# Nanobody substitutions at the surface of an FeS cluster biogenesis protein

The target is an FeS cluster biogenesis domain-containing protein. The site considered here spans a helix, several strands and adjoining loops.

Target sequence: MSADTTTEQITSDGIVLTDAAALKVKALLAAEGREDLTLRVAVQPGGCSGLRYQLFFDDRSLDGDVTKDFNGVGVVTDRMSSPYLGGATIDFVDTIEKQGFTIDNPNAGSSCACGDSFS

Starting nanobody (VHH) sequence: QLQLVESGGGLVQAGGSMRLSCAASGTSYIFAAGWHRQAPGKQRELVARILFSSTYYDDSVKGRFTISRDNTKNTVYLQMNSLKVEDTAVYYCAAATGILLADDEDLAYWGQGTQVTVSS

Predicted complex (target, then binder):
């Protein structure tokens, strides 16, 4: 039929974790001995685009959680957050000026994908 | 959700050393934490920050202060060596449960502070 791209590159109705972000998460969790953790993404009202993102490691399993696997990294969103995260991309930035994970969400309508206060 | 308690402050002579501890209670895991300080009449300033194994230090403390963490104790430390009178301040531990790169507002949890006084 058609030549497929990787299944890890989910369509615009799902979250994407870049290869760079997935590799960094795996490395960090392995170094901490906590490969049992998942990467949870949550959204609530607020922030510069009207949405506030939370990205953290979590060992909970909640009713209605949506999970996806990216190269062995589990990414989890709760039922209330999942509809807002279609097409959002989680990436990792590692430069001299800043280091950390970012979220770019085209559905938010603004460019508030990351803060640079950590630099 | 996350509560932070600083300890280890007090009075120390210039040139001396002191280690601050920040114990976290709760079920969250700390990968991002920092120490800030506020001298009398001044704004709070970042002293040191740790994200996983990556560290950052203000230029005024580089080479003298070391931030570290011990996840088995859920504790963050600030080792302060070669203390100067200008290091006198209230030191605050800050931490986030998240790992998203953002501004200082995303260090959502703060301790109550511990006084460090460096005498000449």
């Amino acid at each position: 039929m058609s030549a497929d791209t990787t299944t890890e590159q989910i369509t615009s109705d799902g979250i994407v974790l870049t290869d760079a972000a997935a590799l960094k998460v795996k490395a960090l969790l392995a170094a901490e001995g906590r490969e049992d953790l998942t990467l949870r993404v949550a959204v609530q009202p607020g922030g510069c685009s009207g949405l506030r993102y939370q990205l953290f490691f979590d060992d909970r399993s909640l009713d209605g959680d949506v999970t996806k696997d990216f190269n062995g990294v589990g990414v989890v969103t709760d039922r209330m957050s999942s509809p807002y995260l279609g097409g959002a991309t989680i990436d990792f930035v590692d430069t001299i000026e800043k280091q950390g994970f970012t979220i770019d969400n085209p559905n938010a309508g603004s460019s508030c994908a990351c803060g640079d206060s950590f630099s | 959700q996350l509560q932070l308690v600083e300890s280890g402050g007090g009075l120390v002579q210039a040139g001396g050393s002191m280690r601050l501890s920040c114990a976290a209670s709760g079920t969250s895991y700390i990968f991002a934490a920092g120490w800030h300080r506020q001298a009398p009449g001044k704004q709070r300033e970042l002293v040191a920050r740790i994200l996983f194994s990556s560290t950052y230090y203000d230029d005024s403390v580089k080479g003298r202060f070391t931030i570290s963490r011990d996840n088995t104790k859920n504790t963050v430390y600030l080792q302060m060596n070669s203390l100067k009178v200008e290091d006198t301040a209230v030191y605050y531990c800050a931490a986030a449960t998240g790992i998203l790169l953002a501004d200082d507002e995303d260090l959502a949890y703060w301790g109550q502070g511990t006084q460090v006084t460096v005498s000449s």

All structures are predicted, and the binding outcomes are computed from them rather than measured. Numbering is sequential along each chain and follows no antibody scheme. Substitutions always belong to the binder, and each variant is compared with the template, the best design up to that point.

## The binder's CDR loops

The first variant carries F31Y in CDR1. The starting design has no reliable placement on the target, so its residues have no assignable contacts. For predicted binding, F31Y is about neutral and is not kept. The placement remains uncertain.

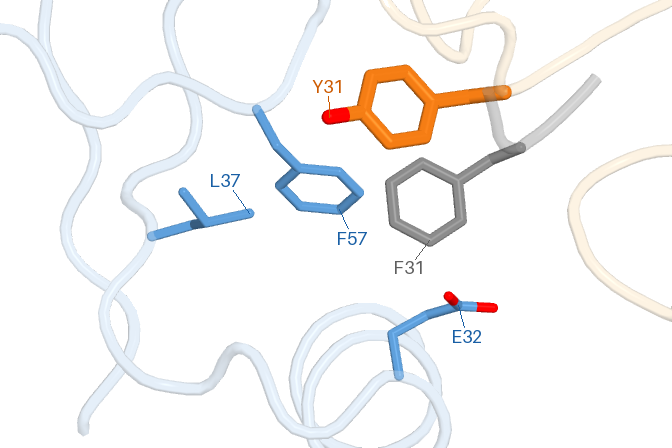
F31Y near target E32, L37 and F57, with the old side chain in gray, the new in orange and target residues in blue. These views use one predicted model apiece and draw its polar contacts as dashes; only those that persist from model to model count as bonds in the text.

In the A102S variant, which adds a hydroxyl to CDR3, the binder's modelled hold is essentially unchanged. No defined pose emerges, and the template stays.

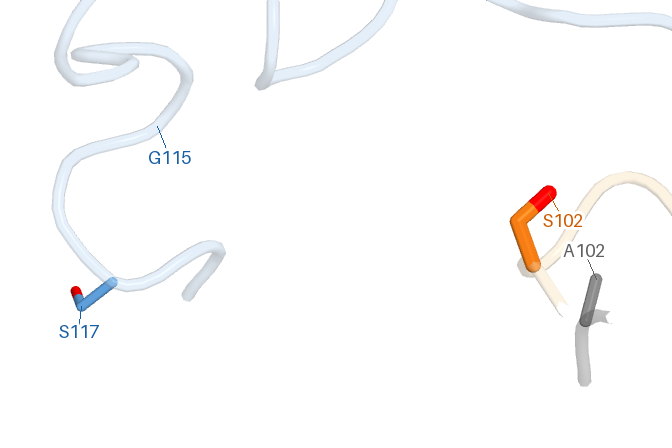
A102S near target G115 and S117.

Y29D/R49V/I99N alters a residue in each CDR. Predicted affinity stands below that of the template. With neither design reliably docked, contacts cannot explain the loss.

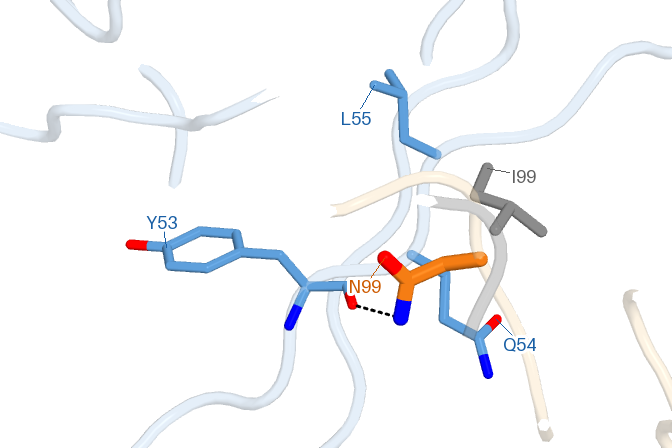
I99N near target Y53, Q54 and L55, with the old binder laid onto the new pose.

R49K exchanges one basic CDR2 side chain for another. For computed binding it is roughly neutral, and the starting design remains the template.

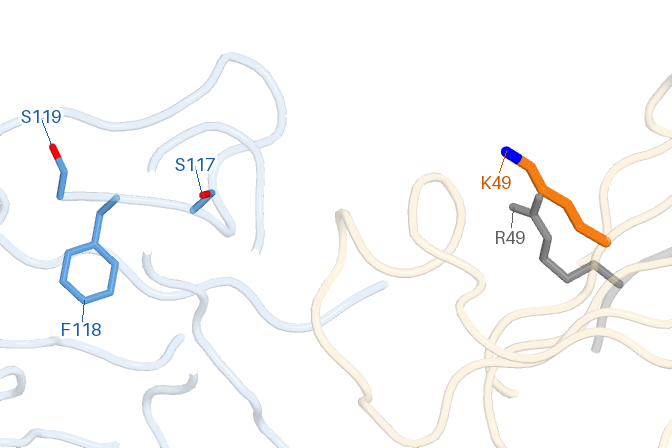
R49K near target S117, F118 and S119.

## CDR3 and the target strands

T97I/G98N/A102D changes three CDR3 residues, none with assignable contacts. The binder's predicted hold is stronger, and this variant becomes the template. A defined pose appears: binder I97 rests on target F56, while binder N98 hydrogen-bonds to the backbone of target Y53 and L55 and lies against Q54. Binder D102 has no stable partner. Anchoring along the strand plausibly explains the gain, although no substitution is isolated.

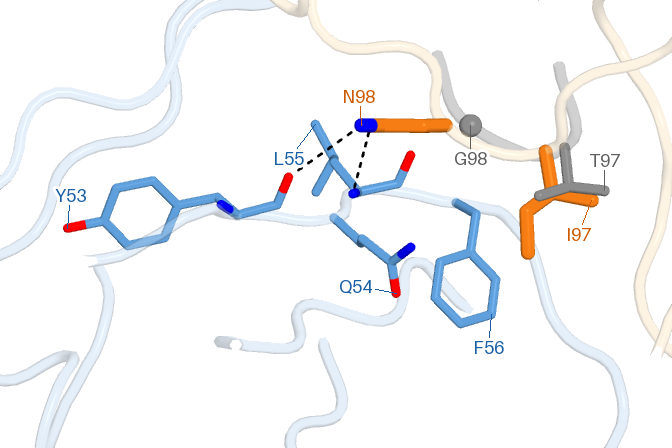
G98N and T97I beside target Y53, Q54, L55 and F56.

I99W/L100Q alters the neighboring positions. Binder I99 forms a backbone hydrogen bond with target L55 and nestles among target L55, F57 and F101; binder L100 touches target Y53, L55, T102 and I103. Predicted affinity falls far below that of the template, and the defined pose is lost. Tryptophan may be too bulky, or glutamine too polar, for this largely hydrophobic surface.

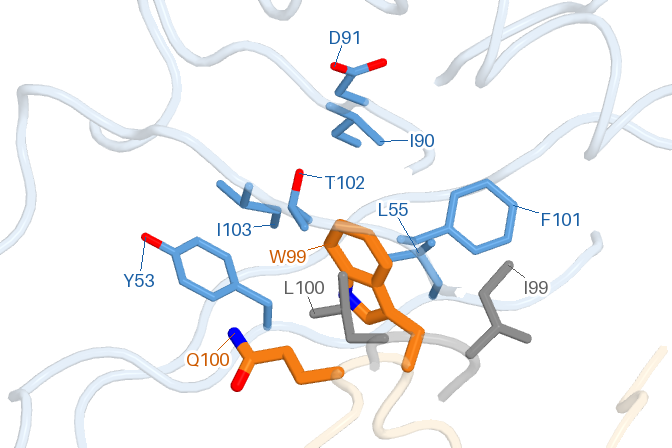
I99W/L100Q with target Y53, L55, I90, D91, F101, T102 and I103.

## CDR1, the target helix and the base of CDR3

Y29F/F31Y moves a hydroxyl between two CDR1 rings. Binder Y29 hydrogen-bonds to target E32, contacts target R34, L37 and F57, and pairs with the F57 backbone. Binder F31 touches target E32 and F57. For predicted binding, the pair is beneficial and is carried forward. Binder F29 lies against target E32, L37 and F57, binder Y31 has no persistent contact, and binder S28 gains a hydrogen bond to target D59. A wholly nonpolar ring may seat better at position 29.

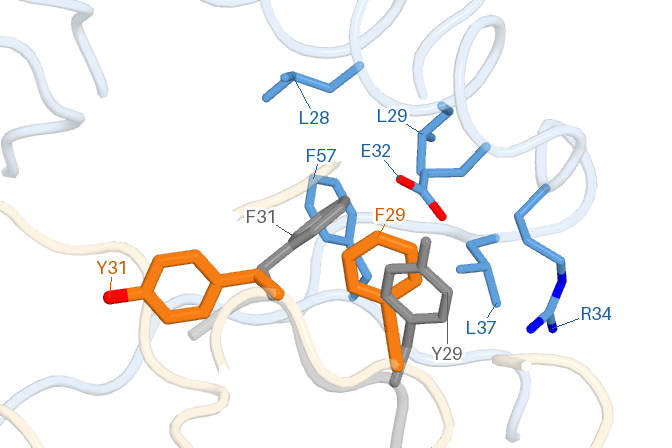
Y29F/F31Y with target L28, L29, E32, R34, L37 and F57.

A108P replaces a CDR3 alanine that makes no lasting target contact. The modelled hold is stronger, and proline joins the template. It has no target partner either, but binder F29 now also reaches target L28 and R34, and binder Y31 reaches target L28. Proline may act indirectly by restricting the loop's conformation.

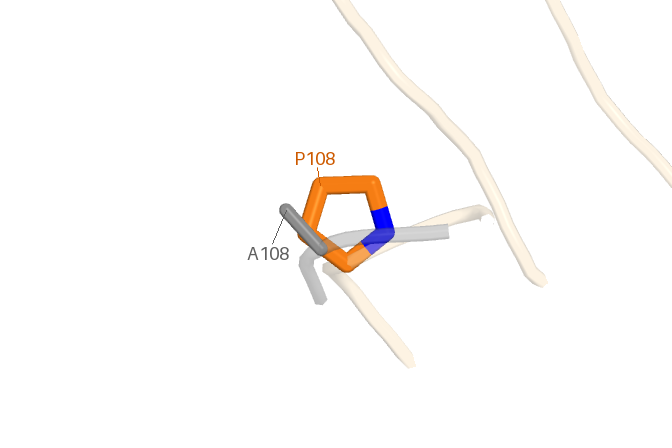
A108P, with no target residue close enough to draw.

## Across the CDR contact surface

S54R/L100F changes a CDR2 serine without a stable partner and the leucine that touches target Y53, L55, T102 and I103. Predicted affinity stands above that of the template, and both substitutions are kept. Binder R54 hydrogen-bonds to and lies against target Q99. Binder F100 reaches target F101 and D116 but leaves L55, and binder framework residue R69 meets target E32. This variant alone cannot apportion the gain.

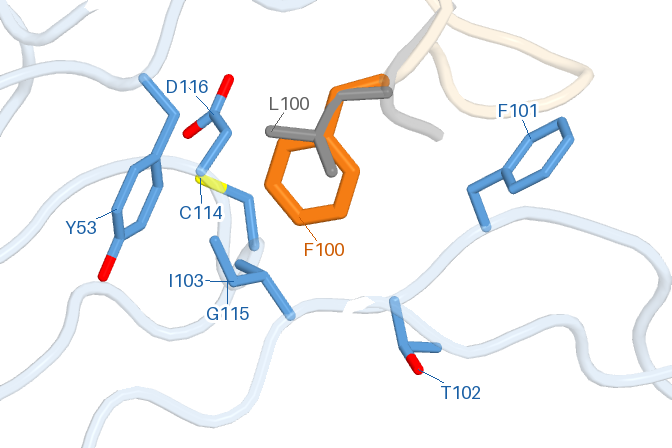
L100F with target Y53, F101, T102, I103, C114, G115 and D116.

F29Y/F100L restores two earlier residues. Binder F29 sits among target L28, L29, E32, R34, L37 and F57, and binder F100 against target Y53, F101, T102, I103 and D116. For predicted binding, the combination is strongly detrimental. Binder Y29 hydrogen-bonds to target E32 but loses target L28, L29 and R34, while binder L100 resumes its former contacts. The pose shifts, and the bond from binder R54 to target Q99 disappears. The hydroxyl may draw the ring out of its hydrophobic seat.

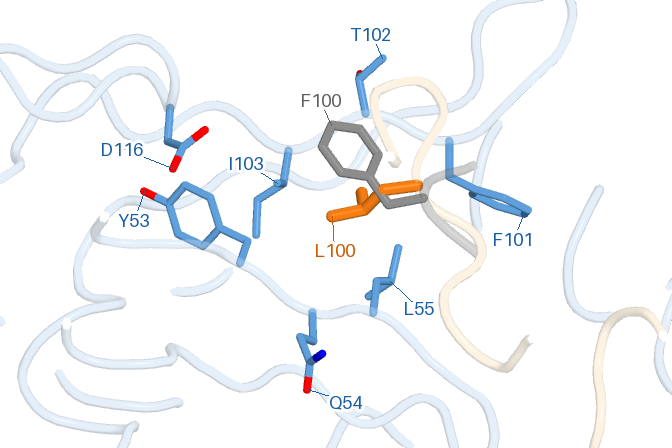
F100L with target Y53, Q54, L55, F101, T102, I103 and D116.

F29R/F100K replaces the same two packed rings with positive charges. The computed hold is much weaker. Binder R29 forms a salt bridge with target E32 but approaches the like-charged target R34, and binder K100 pairs with target D116. Most of the rings' packing is gone, and the salt bridges apparently cannot compensate.

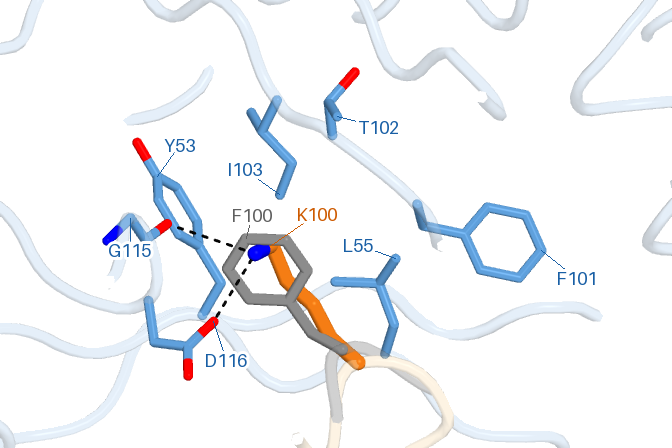
F100K with target Y53, L55, F101, T102, I103, G115 and D116.

S28Y/I99F enlarges two side chains. Binder S28 touches target L37 and hydrogen-bonds to target D59 and, through its backbone, R34. Binder I99 fits among target L39, L55, F57 and F101. Expected affinity stands below that of the template. Binder Y28 loses the serine's contacts, whereas binder F99 keeps those of isoleucine and adds target F56. The lost hydrogen bonds are a likely cost, though crowding at position 99 is also possible.

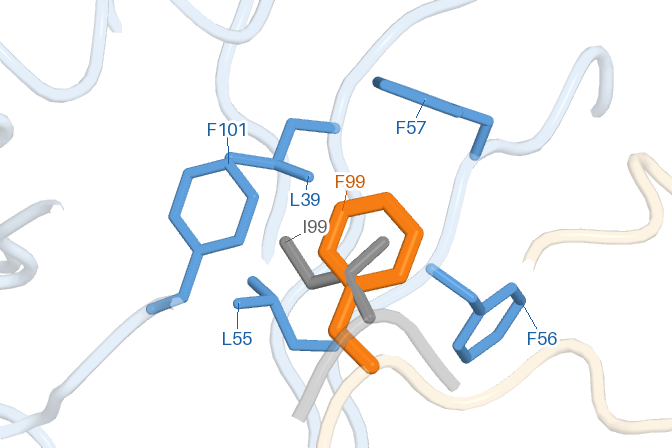
I99F with target L39, L55, F56, F57 and F101.

F29Y/N98G alters the ring beside the target helix and the asparagine that bonds to the backbone of target Y53 and L55. For modelled binding, the pair is severely detrimental, leaving no reliable pose. Glycine cannot supply the side-chain hydrogen bonds, so both loops may be disturbed at once.

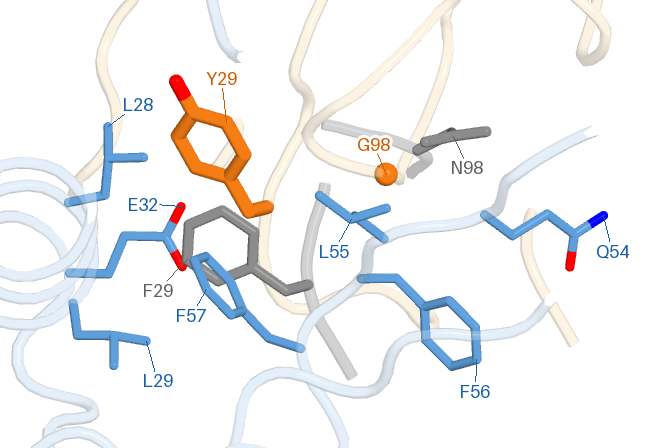
F29Y/N98G with target L28, L29, E32, Q54, L55, F56 and F57.

Y31M/I99Y replaces the tyrosine now touching target L28 and F101, and the isoleucine among target L39, L55, F57 and F101. The predicted hold is far weaker, and the placement becomes uncertain. A large, polar-tipped ring probably fits position 99 poorly, although Y31M may contribute.

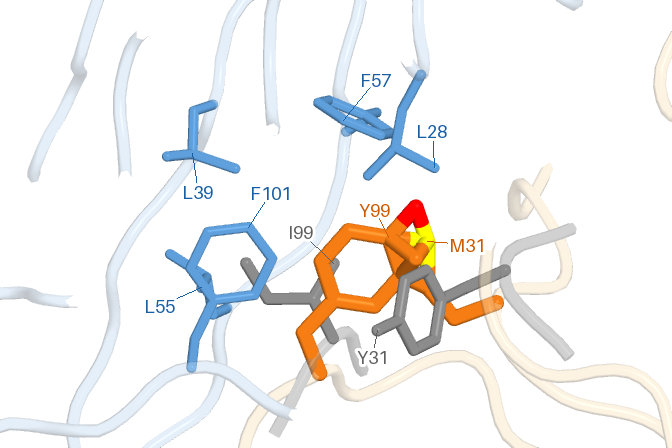
Y31M/I99Y with target L28, L39, L55, F57 and F101.

N98Q/F100K lengthens the amide bonded to the target strand and replaces the ring lying between target Y53 and I103. Computed affinity stands below that of the template. Binder Q98 bonds to target Q54 instead of the strand backbone, and binder K100 only grazes target F101. Binder L101 takes up packing against target Y53, L55 and F101. Glutamine may be too long for the backbone bonds, and lysine too polar for this patch.

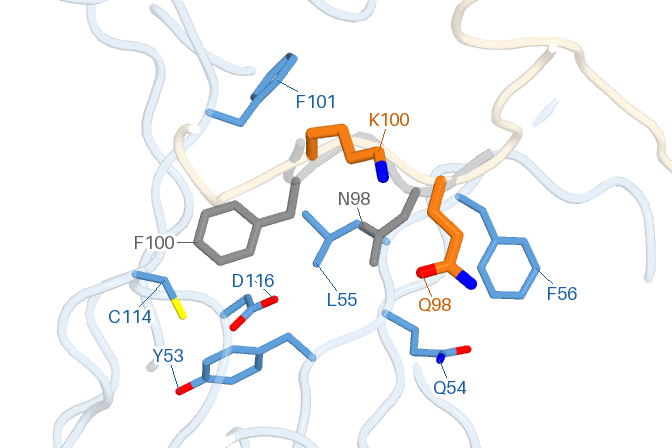
N98Q/F100K with target Y53, Q54, L55, F56, F101, C114 and D116.

D104P changes a CDR3 residue with no persistent target contact. For predicted binding it is about neutral, and the template stays. The proline also lacks a partner, and the lost contact between binder T72 and target G33 seems to matter little.

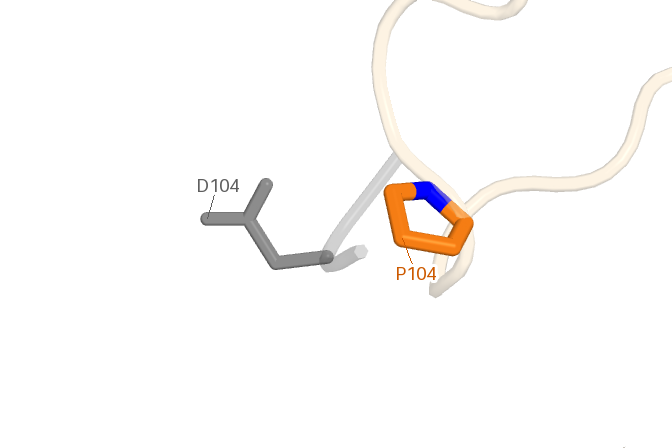
D104P, with the old binder laid onto the new pose and no target residue close enough to draw.

F29E/R54T replaces the ring among the target leucines and the arginine bonded to target Q99. The modelled hold is much weaker, with no dependable pose. A carboxylate probably suits neither the hydrophobic surroundings nor the nearby target E32, and threonine may be too short to reach target Q99.

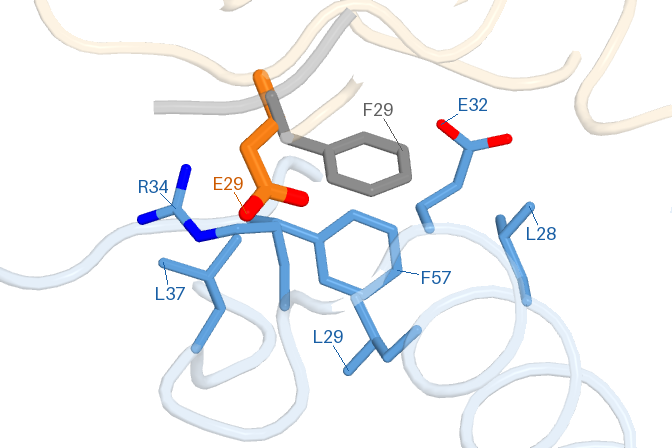
F29E near target L28, L29, E32, R34, L37 and F57, with the variant laid onto the earlier design's pose.

F100L alone replaces the ring touching target Y53, F101, T102, I103 and D116. Predicted affinity stands above that of the template, and leucine is adopted. It contacts target L55, F101, T102 and I103, and binder R54 adds a hydrogen bond to the target Q99 backbone. The smaller side chain may let the loops settle more closely. By comparison, the earlier S54R/L100F gain traces to S54R, and the F29Y/F100L loss to F29Y.

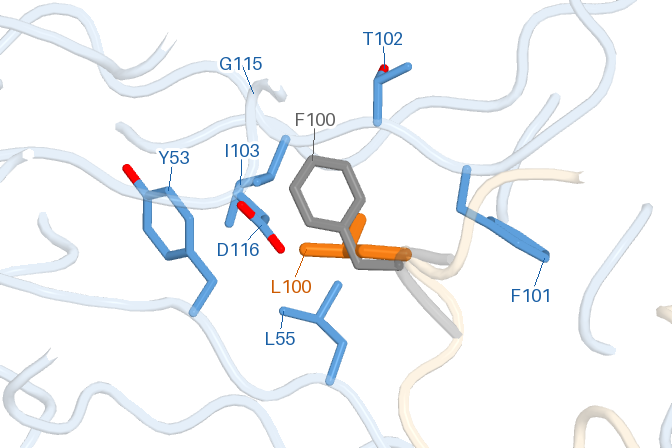
F100L with target Y53, L55, F101, T102, I103, G115 and D116.

F29S places a small polar residue where phenylalanine contacts target L28, L29, E32, R34, L37 and F57. For predicted binding, it is strongly detrimental. Serine makes only a hydrogen bond to the target F57 backbone, the pose shifts, and binder Y31 loses target L28 and F101. The ring therefore appears to position its CDR1 neighbors as well.

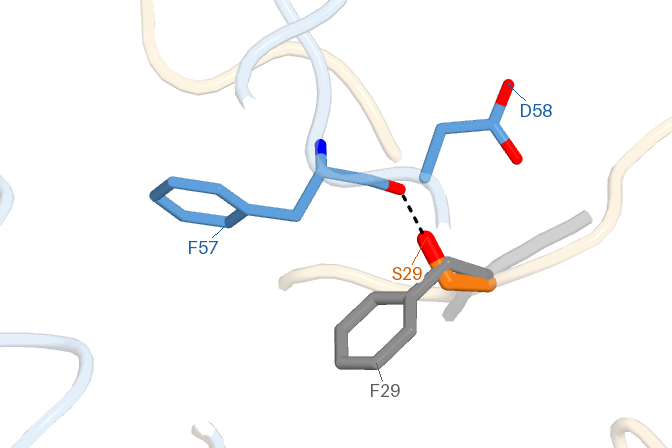
F29S near target F57 and D58, with the old binder laid onto the new pose.

## The assembled interface

The best design is the template obtained with F100L alone, which differs from the start by Y29F/F31Y/S54R/T97I/G98N/A102D/A108P. Its predicted binding is far better than that of the starting design, and its interface is modelled with confidence.

Final sequence: QLQLVESGGGLVQAGGSMRLSCAASGTSFIYAAGWHRQAPGKQRELVARILFSRTYYDDSVKGRFTISRDNTKNTVYLQMNSLKVEDTAVYYCAAAINILLDDDEDLPYWGQGTQVTVSS

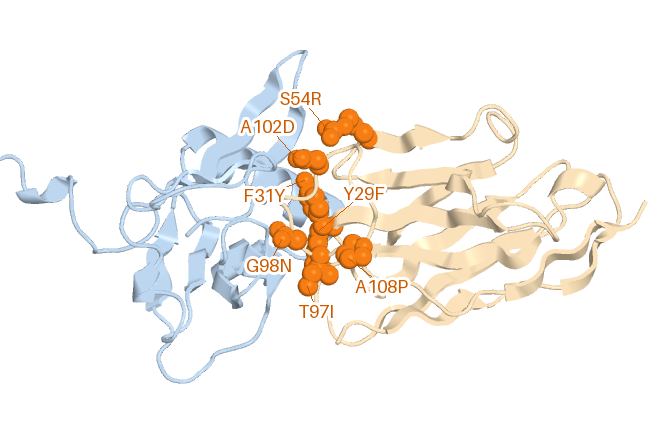
The final complex, with the target in pale blue, the binder in pale orange and side chains that differ from the start as orange spheres.

The predictions favor hydrophobic anchors in two loops. In CDR1, binder position 29 prefers phenylalanine against target L28, L29, L37 and F57. In CDR3, aliphatic I99 and L100 cover the surface around target L55 and F101, while binder I97 meets target F56 and the short amide of binder N98 bonds to the strand backbone. The preferences at positions 97 to 99 rest on combined substitutions and are less certain.

Around these anchors, the models favor polar contacts from binder S28 to target D59 and from binder R54 to target Q99, together with proline at binder position 108, outside the interface. Binder Y31 and F52 add aromatic packing against target L28 and F101. Binder R69, D102 and E105 form salt bridges with target E32, K98 and R52, respectively, although their individual value is untested.

The predictions disfavor tyrosine or serine at position 29 and rank phenylalanine below leucine at 100. Variants with a charge at 29 or 100, an aromatic at 28 or 99, or a replacement for N98 also fare worse, always alongside other substitutions. On this surface, a new hydrogen bond or salt bridge is not expected to make up for lost hydrophobic packing.